# Editing a minibinder against the bS18 alanine N-acetyltransferase

The surface covered by this binder belongs to the [ribosomal protein bS18]-alanine N-acetyltransferase of Pseudomonadota. It runs from a helix across several strands and their adjoining loops, mixing charged side chains with nonpolar and aromatic ones.

Target sequence: MLPADLDEVLALEQSVYPHPWSRGNFSDSLAVGYHAWVLRDQGALAGYFLLMGAPDEAHLLNVSVAAARQGQGLGRYLLDKVAACARGLAAQSLLLEVRPSNERARAIYQRYGFVEIGRRKAYYPAHNGQREDAIVMRVVL

Starting binder, 81 residues: DAEAERILRELAEAHRELERLGQDDPSKEAERQRVLARMLELPERLNRELAKIPDSARVRQLSRRARYLRPGAESQRRRDQ

The two are predicted to dock like this:
């Protein structure tokens, strides 16, 4: 992922999430050297991921597939690329957070081999000043 | 281990400063870039100190603390993943 990709990445992000990352979230991630990759099919942006490396485990910060390309196995394809990138960083596991209410994402992660290892209380803001926990999930690589 | 804790405190300070500065004020851009440069460097320093710690569970604990002090952690918490 390069700065020149950000217009397309942001458009995709906004098309698939009710609460997308800002442009600043993506540009700051590039500025601090996160591992950010795009998936293109014949020049068209099909998906992307952002991965933060660390000793012993990597942290999947964002993974997305274009809405028109969902249901075609690209989610698993991208997770395979995330895992390959994480192994290249000598990580032994992958970590992510997901809302309990995001049932689709949870099912995809569970099918890939992610397991719940904990929760972060009141991690996500919700409407009316309420908050939602994050499910912390991990897969061994 | 004491140096790793000091680096984590520096990272927490940088994280709070970046949150205070925000993302949309052009008059703050130079200051934002200085803080982001620290947030690029501090994890690398932390990793060098973590390599000196034999206890892998302790290393994971400290490393996870650093990852939750990343740029945009608060705005990322609003996103439904």
């Amino acid at each position: 992922m390069l700065p020149a990709d950000l217009d397309e990445v942001l458009a995709l992000e906004q098309s698939v999430y009710p609460h997308p990352w800002s442009r600043g979230n993506f540009s700051d991630s590039l500025a601090v050297g996160y591992h950010a990759w795009v998936l293109r099919d014949q020049g068209a942006l099909a998906g992307y991921f952002l991965l933060m490396g660390a000793p012993d485990e990597a942290h999947l910060l964002n993974v997305s597939v274009a809405a028109a390309r969902q249901g075609q196995g690209l989610g698993r394809y991208l997770l395979d690329k995330v895992a390959a990138c994480a192994r290249g960083l000598a990580a032994q596991s992958l970590l992510l957070e997901v809302r309990p209410s995001n049932e689709r994402a949870r099912a995809i992660y569970q099918r890939y081999g992610f397991v719940e290892i904990g929760r972060r209380k009141a991690y996500y803001p919700a409407h009316n000043g309420q908050r939602e926990d994050a499910i912390v999930m991990r897969v061994v690589l | 281990d004491a140096e790793a804790e000091r680096i984590l405190r520096e990272l927490a300070e940088a994280h709070r400063e970046l949150e205070r500065l925000g993302q949309d004020d052009p008059s703050k851009e130079a200051e934002r870039q200085r803080v982001l440069a620290r947030m690029l460097e501090l994890p690398e320093r932390l990793n060098r100190e973590l390599a000196k710690i034999p206890d892998s569970a302790r290393v994971r604990q400290l490393s996870r603390r650093a990852r939750y002090l990343r740029p945009g952690a608060e705005s990322q918490r609003r996103r439904d993943q």

In the starting model, the binder's second helix lay against target Asp28, Val32 and Pro55. Its third helix met the target's acidic pair Asp56 and Glu57 and the strand surface around Met52, His59 and Glu97, while its tail ran past target Tyr123.

All structures and binding outcomes here are computational predictions, not measurements. Each round edited the best design so far, called the template, and was compared with it.

## Round 1: Leu40Phe and Arg64Ser

Binder Leu40, in helix 2, rested on target Val32. Binder Arg64, in helix 3, formed a salt bridge with target Glu57, near the like charge of target Arg138. The variant ranked far lower and could not be placed reliably on the target. Crowding by the phenyl ring or loss of the bridge could have been responsible, but the edits were not tested separately.

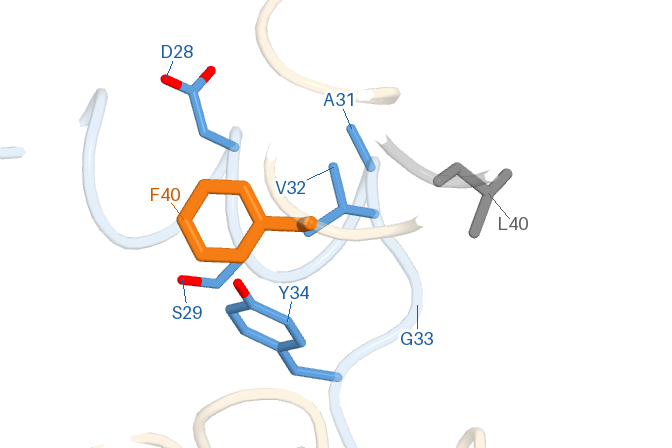
Leu40Phe laid onto the template pose near target Asp28, Val32 and Tyr34, with the old side chain gray, the new one orange and target residues blue. Throughout, dashed lines are the polar contacts of just the one model drawn; only those that persist from model to model count as bonds in the text.

## Round 2: Arg70Trp

Just beyond helix 3, binder Arg70 lay against target Tyr34, Met52 and Leu61. Predicted affinity decreased with tryptophan, and the binding arrangement became uncertain. A rigid indole may have fitted these largely nonpolar neighbours less well than arginine's long, flexible chain.

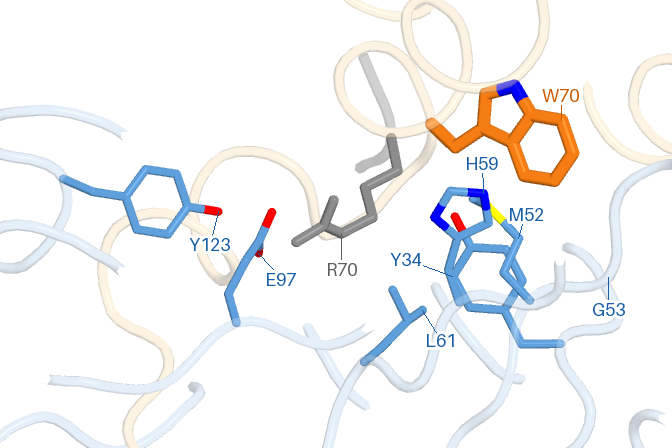
Arg70Trp with target Tyr34, Met52 and Leu61.

## Round 3: Arg67Pro

Binder Arg67, in helix 3, touched target Met52 and His59 and paired with Glu57. Proline came out far behind in the prediction, with no dependable model of the complex. Because proline lacks a backbone NH, it probably disturbed the helix as well as removing arginine's contacts.

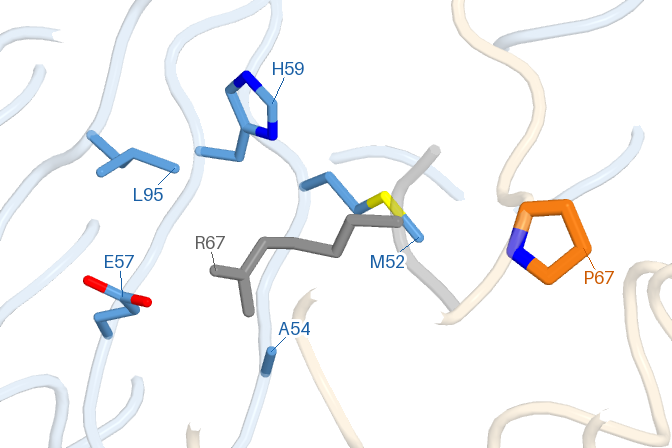
Arg67Pro on the template pose, beside target Met52, Glu57 and His59.

## Round 4: Gln23Pro

In the loop after helix 1, binder Gln23 hydrogen-bonded to target Ser22 and touched Gly24. This variant ranked lower. Proline still met Gly24, while binder Asp24 took over the bond to Ser22. That substitute apparently did not offset the loss of glutamine's amide or the stiffening of the loop.

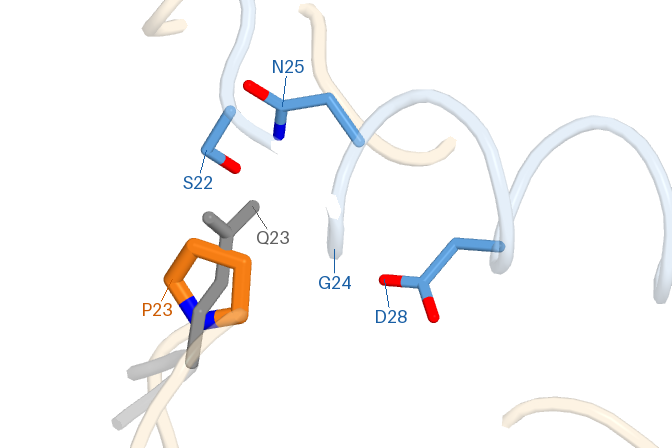
Gln23Pro near target Ser22 and Gly24.

## Round 5: Val59Tyr and Arg78Met

Binder Val59, in helix 3, grazed target Pro55, and binder Arg78, in the tail, leaned on target Pro125. Predicted affinity decreased sharply, leaving no trustworthy pose. Tyrosine may have been too bulky beside Pro55, although its effect could not be separated from that of methionine.

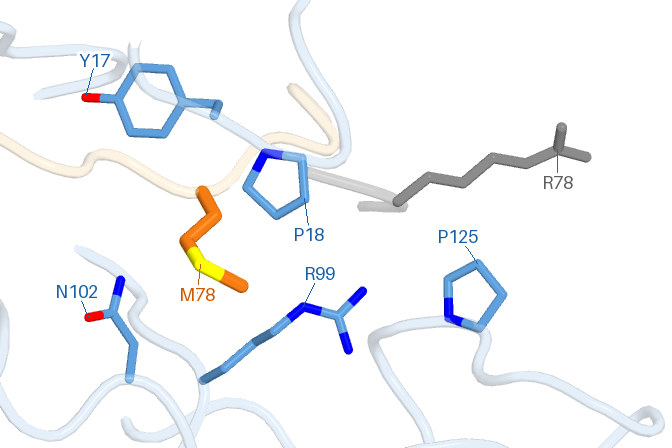
Arg78Met on the template pose, with target Tyr17, Arg99 and Pro125.

## Round 6: Asn47Val

Binder Asn47, in helix 2, sat against target Pro55. With valine the design ranked much lower, and its placement was unresolved. A nonpolar group might seem a natural partner for proline, but valine branches next to the backbone, which may have suited neither the helix nor this contact.

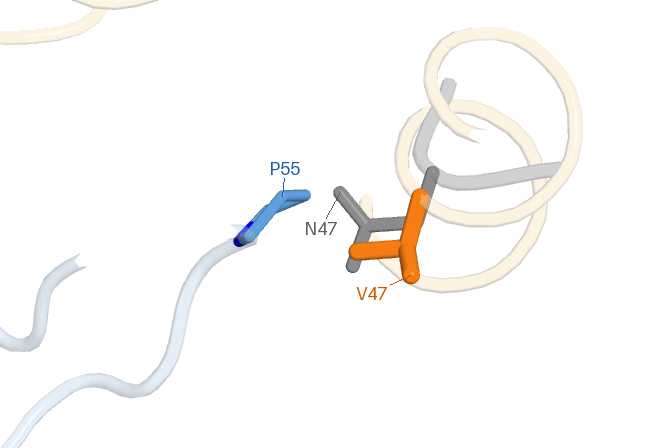
Asn47Val on the template pose, next to target Pro55.

## Round 7: Leu50Glu

One helical turn farther along, binder Leu50 also contacted target Pro55. Glutamate brought a large decrease in predicted affinity, and no reliable complex emerged. The likely cost was putting a carboxylate, which prefers water, where leucine had covered a nonpolar ring.

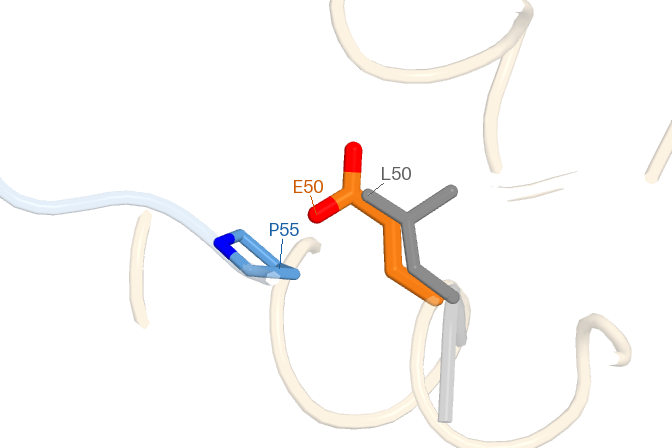
Leu50Glu on the template pose, next to target Pro55.

## Round 8: Leu18Val

Binder Leu18, in helix 1, made only marginal contact with target Asp28. Valine came out behind in the prediction, without a well-defined pose. So faint a contact explained little, and the shorter side chain may instead have loosened the binder's own fold.

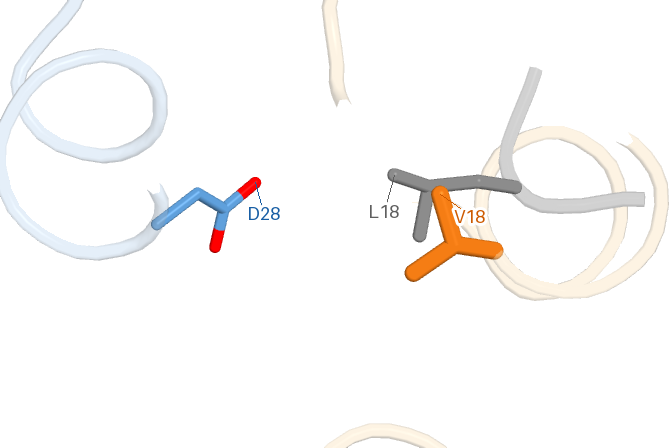
Leu18Val near target Asp28.

## Round 9: Arg60Tyr

From helix 3, binder Arg60 lay along target Asp56 and formed a salt bridge with it. The tyrosine variant ranked far lower. Its contacts could not be assigned, but a neutral ring cannot replace an ion pair, suggesting that positive charge mattered beside this acidic loop.

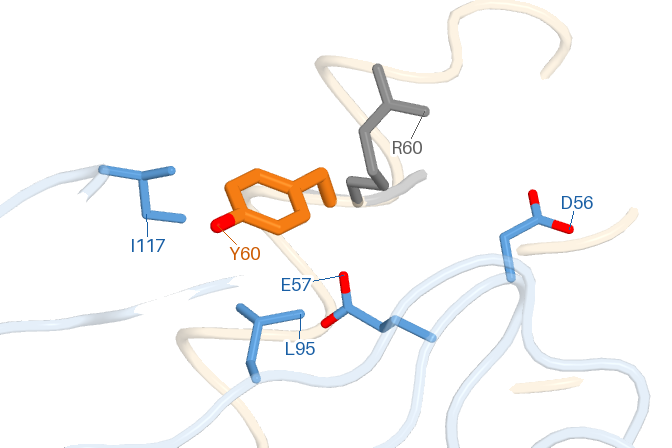
Arg60Tyr with target Asp56 and Glu57.

## Round 10: Tyr68Asp and Arg77Ser

Binder Tyr68, in helix 3, touched target His59, Arg120 and Tyr123 and hydrogen-bonded to Glu97. In the tail, binder Arg77 lay on target Tyr123 and bonded to its backbone, close to the positive Arg131. Predicted affinity stayed about the same, so the starting design remained the template.

Binder Asp68 formed a salt bridge with target Arg120, while Ser77 only brushed target Tyr124. The new bridge and relief of repulsion from Arg131 may have balanced the lost packing.

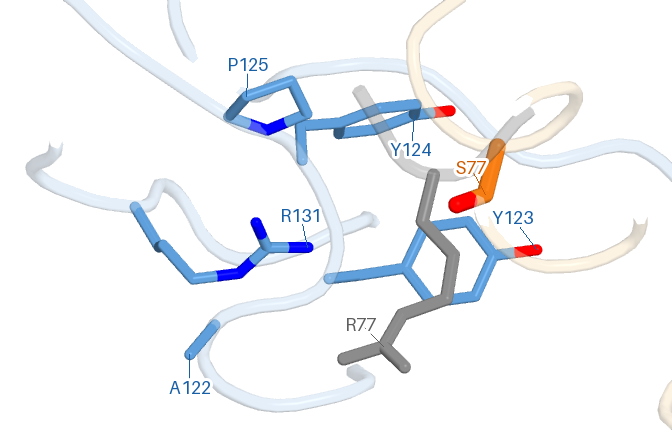
Arg77Ser with target Tyr123, Tyr124 and Arg131.

## Round 11: Arg67Tyr

Binder Arg67 still lay over target Met52 and His59, paired with Glu57. Tyrosine came out ahead in the prediction, and this variant became the template.

The ring kept the contacts with Met52 and His59, reached target Leu61 and hydrogen-bonded to Glu97. Elsewhere, binder Gln76 gained contact with target Asn25, while binder Arg60 lost its packing against Asp56. This partly nonpolar strand surface seemed to prefer an uncharged side chain that, unlike proline, fits a helix, even at the price of a salt bridge.

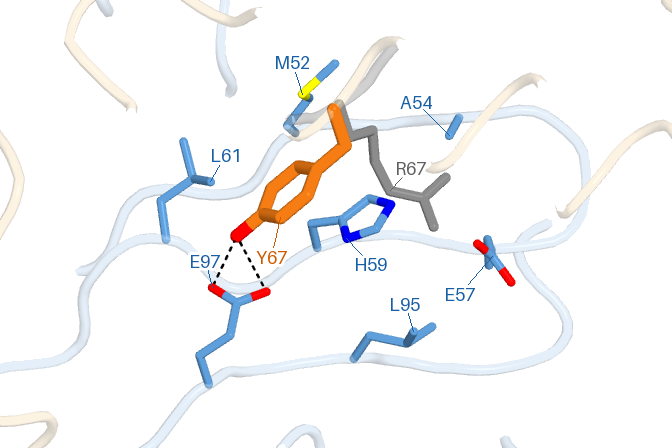
Arg67Tyr among target Met52, His59, Leu61 and Glu97.

## Round 12: Arg32Ala and Pro71Arg

Binder Arg32, in helix 2, formed a salt bridge with target Asp28, and binder Pro71, early in the tail, rested on target Val32. The pair of edits ranked far lower and gave no credible pose. Alanine removed a charge and arginine replaced a compact nonpolar ring, so either could have loosened the modelled hold on the target helix.

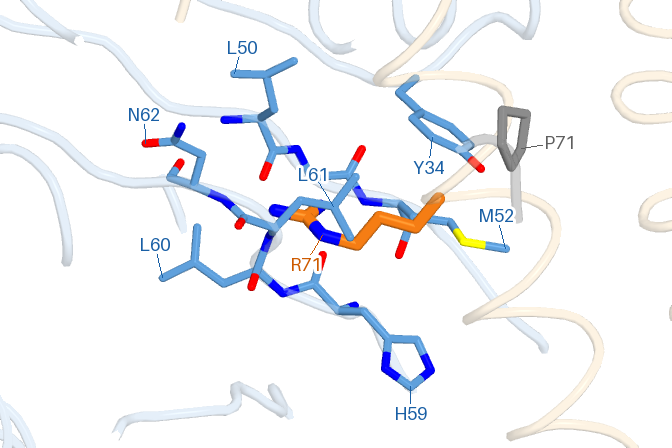
Pro71Arg on the template pose, with target Tyr34, Met52 and Leu61.

## Round 13: Met39Ile and Gln76Val

Binder Met39, in helix 2, scarcely reached target Val32, while binder Gln76, in the tail, touched target Trp21 and Asn25. Predicted affinity decreased.

The binder shifted, with Ile39 settling on Val32 and Val76 on target Glu13 and Tyr17. Binder Arg70 lost target Leu61, Pro71 left Val32, and Ser75 lost its hydrogen bond to Asn25. The local gains probably did not repay these losses.

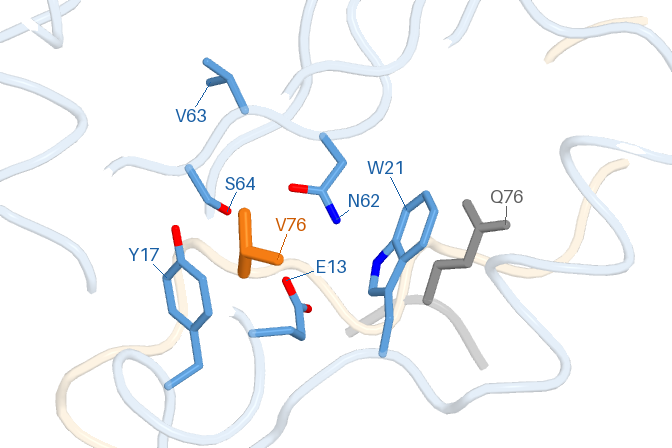
Gln76Val near target Glu13, Tyr17 and Trp21, with the old binder laid onto the new pose.

## Round 14: Ser56Arg

Binder Ser56, in helix 3, had no lasting contact with the target. Predicted affinity increased with arginine, and the edit was carried forward.

The longer, positive side chain formed a salt bridge with target Asp56. Binder Arg60 regained its packing on that aspartate, and binder Val59 settled against target Pro55. The added ion pair plausibly drew this part of the helix closer to the target loop.

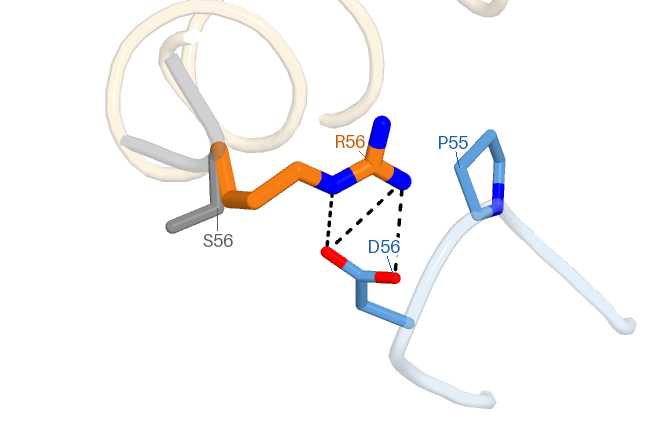
Ser56Arg beside target Pro55 and Asp56.

## Round 15: Tyr67Leu

Binder Tyr67 covered target Met52, His59 and Leu61 and hydrogen-bonded to Glu97. Leucine ranked about level with it, and the template kept tyrosine.

Leucine touched only His59, so neither the hydrogen bond nor the broader packing appeared essential. What the two residues share, an uncharged and largely nonpolar body compatible with a helix, may have mattered more.

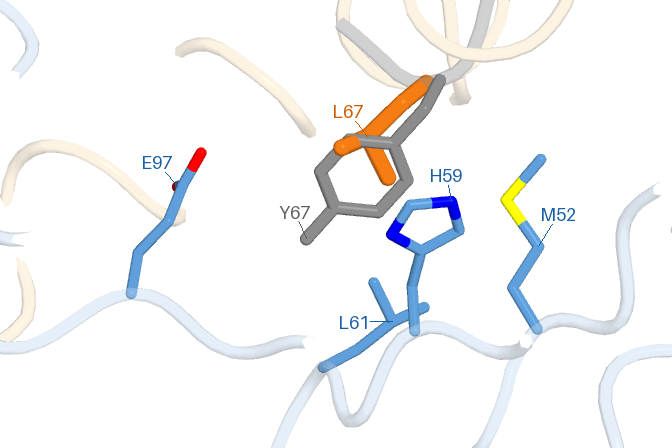
Tyr67Leu among target Met52, His59, Leu61 and Glu97.

## Round 16: Arg78Ser and Arg79Tyr

In the template's tail, Arg78 by now had no persistent target partner, and Arg79 rested on target Tyr17. The variant ranked higher, and both edits entered the template.

Neither new side chain held a steady contact with the target. Elsewhere, binder Leu36 gained contact with target Val32, and binder Ser75 lost its bond to target Asn25. These changes did not clearly explain the gain, and neither edit could be credited alone.

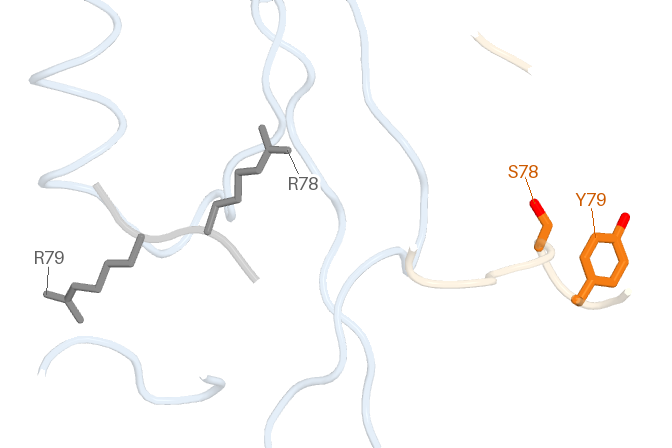
Arg78Ser and Arg79Tyr, with the old binder laid onto the new pose and no target residue near enough to draw.

## Round 17: Gln23Phe and Glu74Ile

Binder Gln23 bonded to target Ser22 and touched Gly24, while binder Glu74, in the tail, skimmed target Tyr123, Pro125 and Arg131. The variant came out far behind in the prediction.

The binder adopted a different pose, with Phe23 just reaching target Pro125 and Arg131. Binder Ile74 lay on target Leu61 and made a backbone hydrogen bond to Trp21. The added hydrophobic groups may have favored this rearrangement over the original interface.

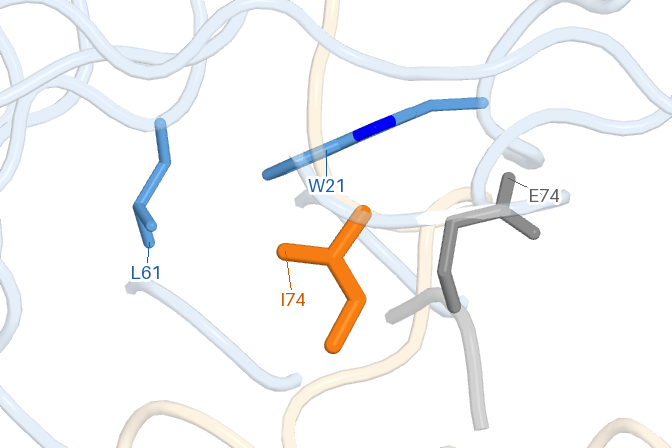
Glu74Ile near target Trp21 and Leu61, with the old binder laid onto the new pose.

## The resulting design

The best design was the template from round 16, carrying Ser56Arg, Arg67Tyr, Arg78Ser and Arg79Tyr. It ranked far higher than the start, and its interface was predicted with confidence.

Final sequence: DAEAERILRELAEAHRELERLGQDDPSKEAERQRVLARMLELPERLNRELAKIPDRARVRQLSRRAYYLRPGAESQRSYDQ

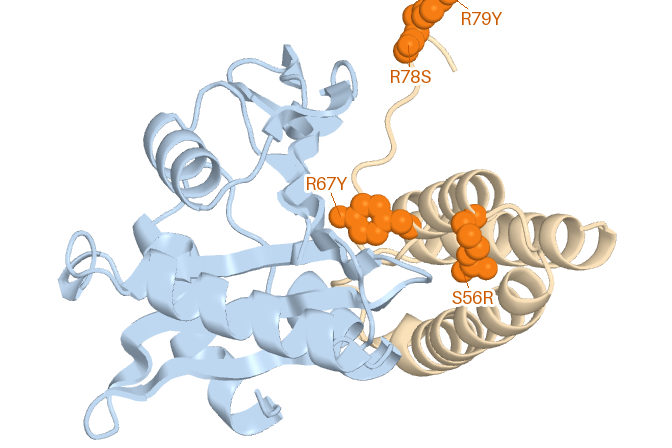
The final complex, with the target pale blue, the binder pale orange and side chains that differ from the start as orange spheres.

## What this target wants from a binder

The predictions favored positive charge facing target Asp56 and Glu57, supplied by binder Arg56, Arg60 and Arg64, with single edits supporting the first two. Beside them, target Pro55 was covered by binder Asn47, Val59 and Ser63. Over target Met52 and His59, binder position 67 did best with tyrosine or leucine. Binder Arg70 suited target Tyr34 and Leu61 better than tryptophan did.

On the target helix, the favored design paired binder Arg32 with Asp28 and placed nonpolar Leu36, Leu40 and Pro71 around target Val32, although none was tested alone. Polar binder Gln23 was preferred near target Ser22. Binder positions 68 and 77 tolerated a joint change, and the tail fared better with serine and tyrosine at 78 and 79 than with arginines.

The models argued against proline at binder positions 23 and 67, valine at 18 and 47, glutamate in place of Leu50, and tyrosine in place of Arg60. They also disfavored the paired hydrophobic edits that gained local contacts while moving the binder off its established pose.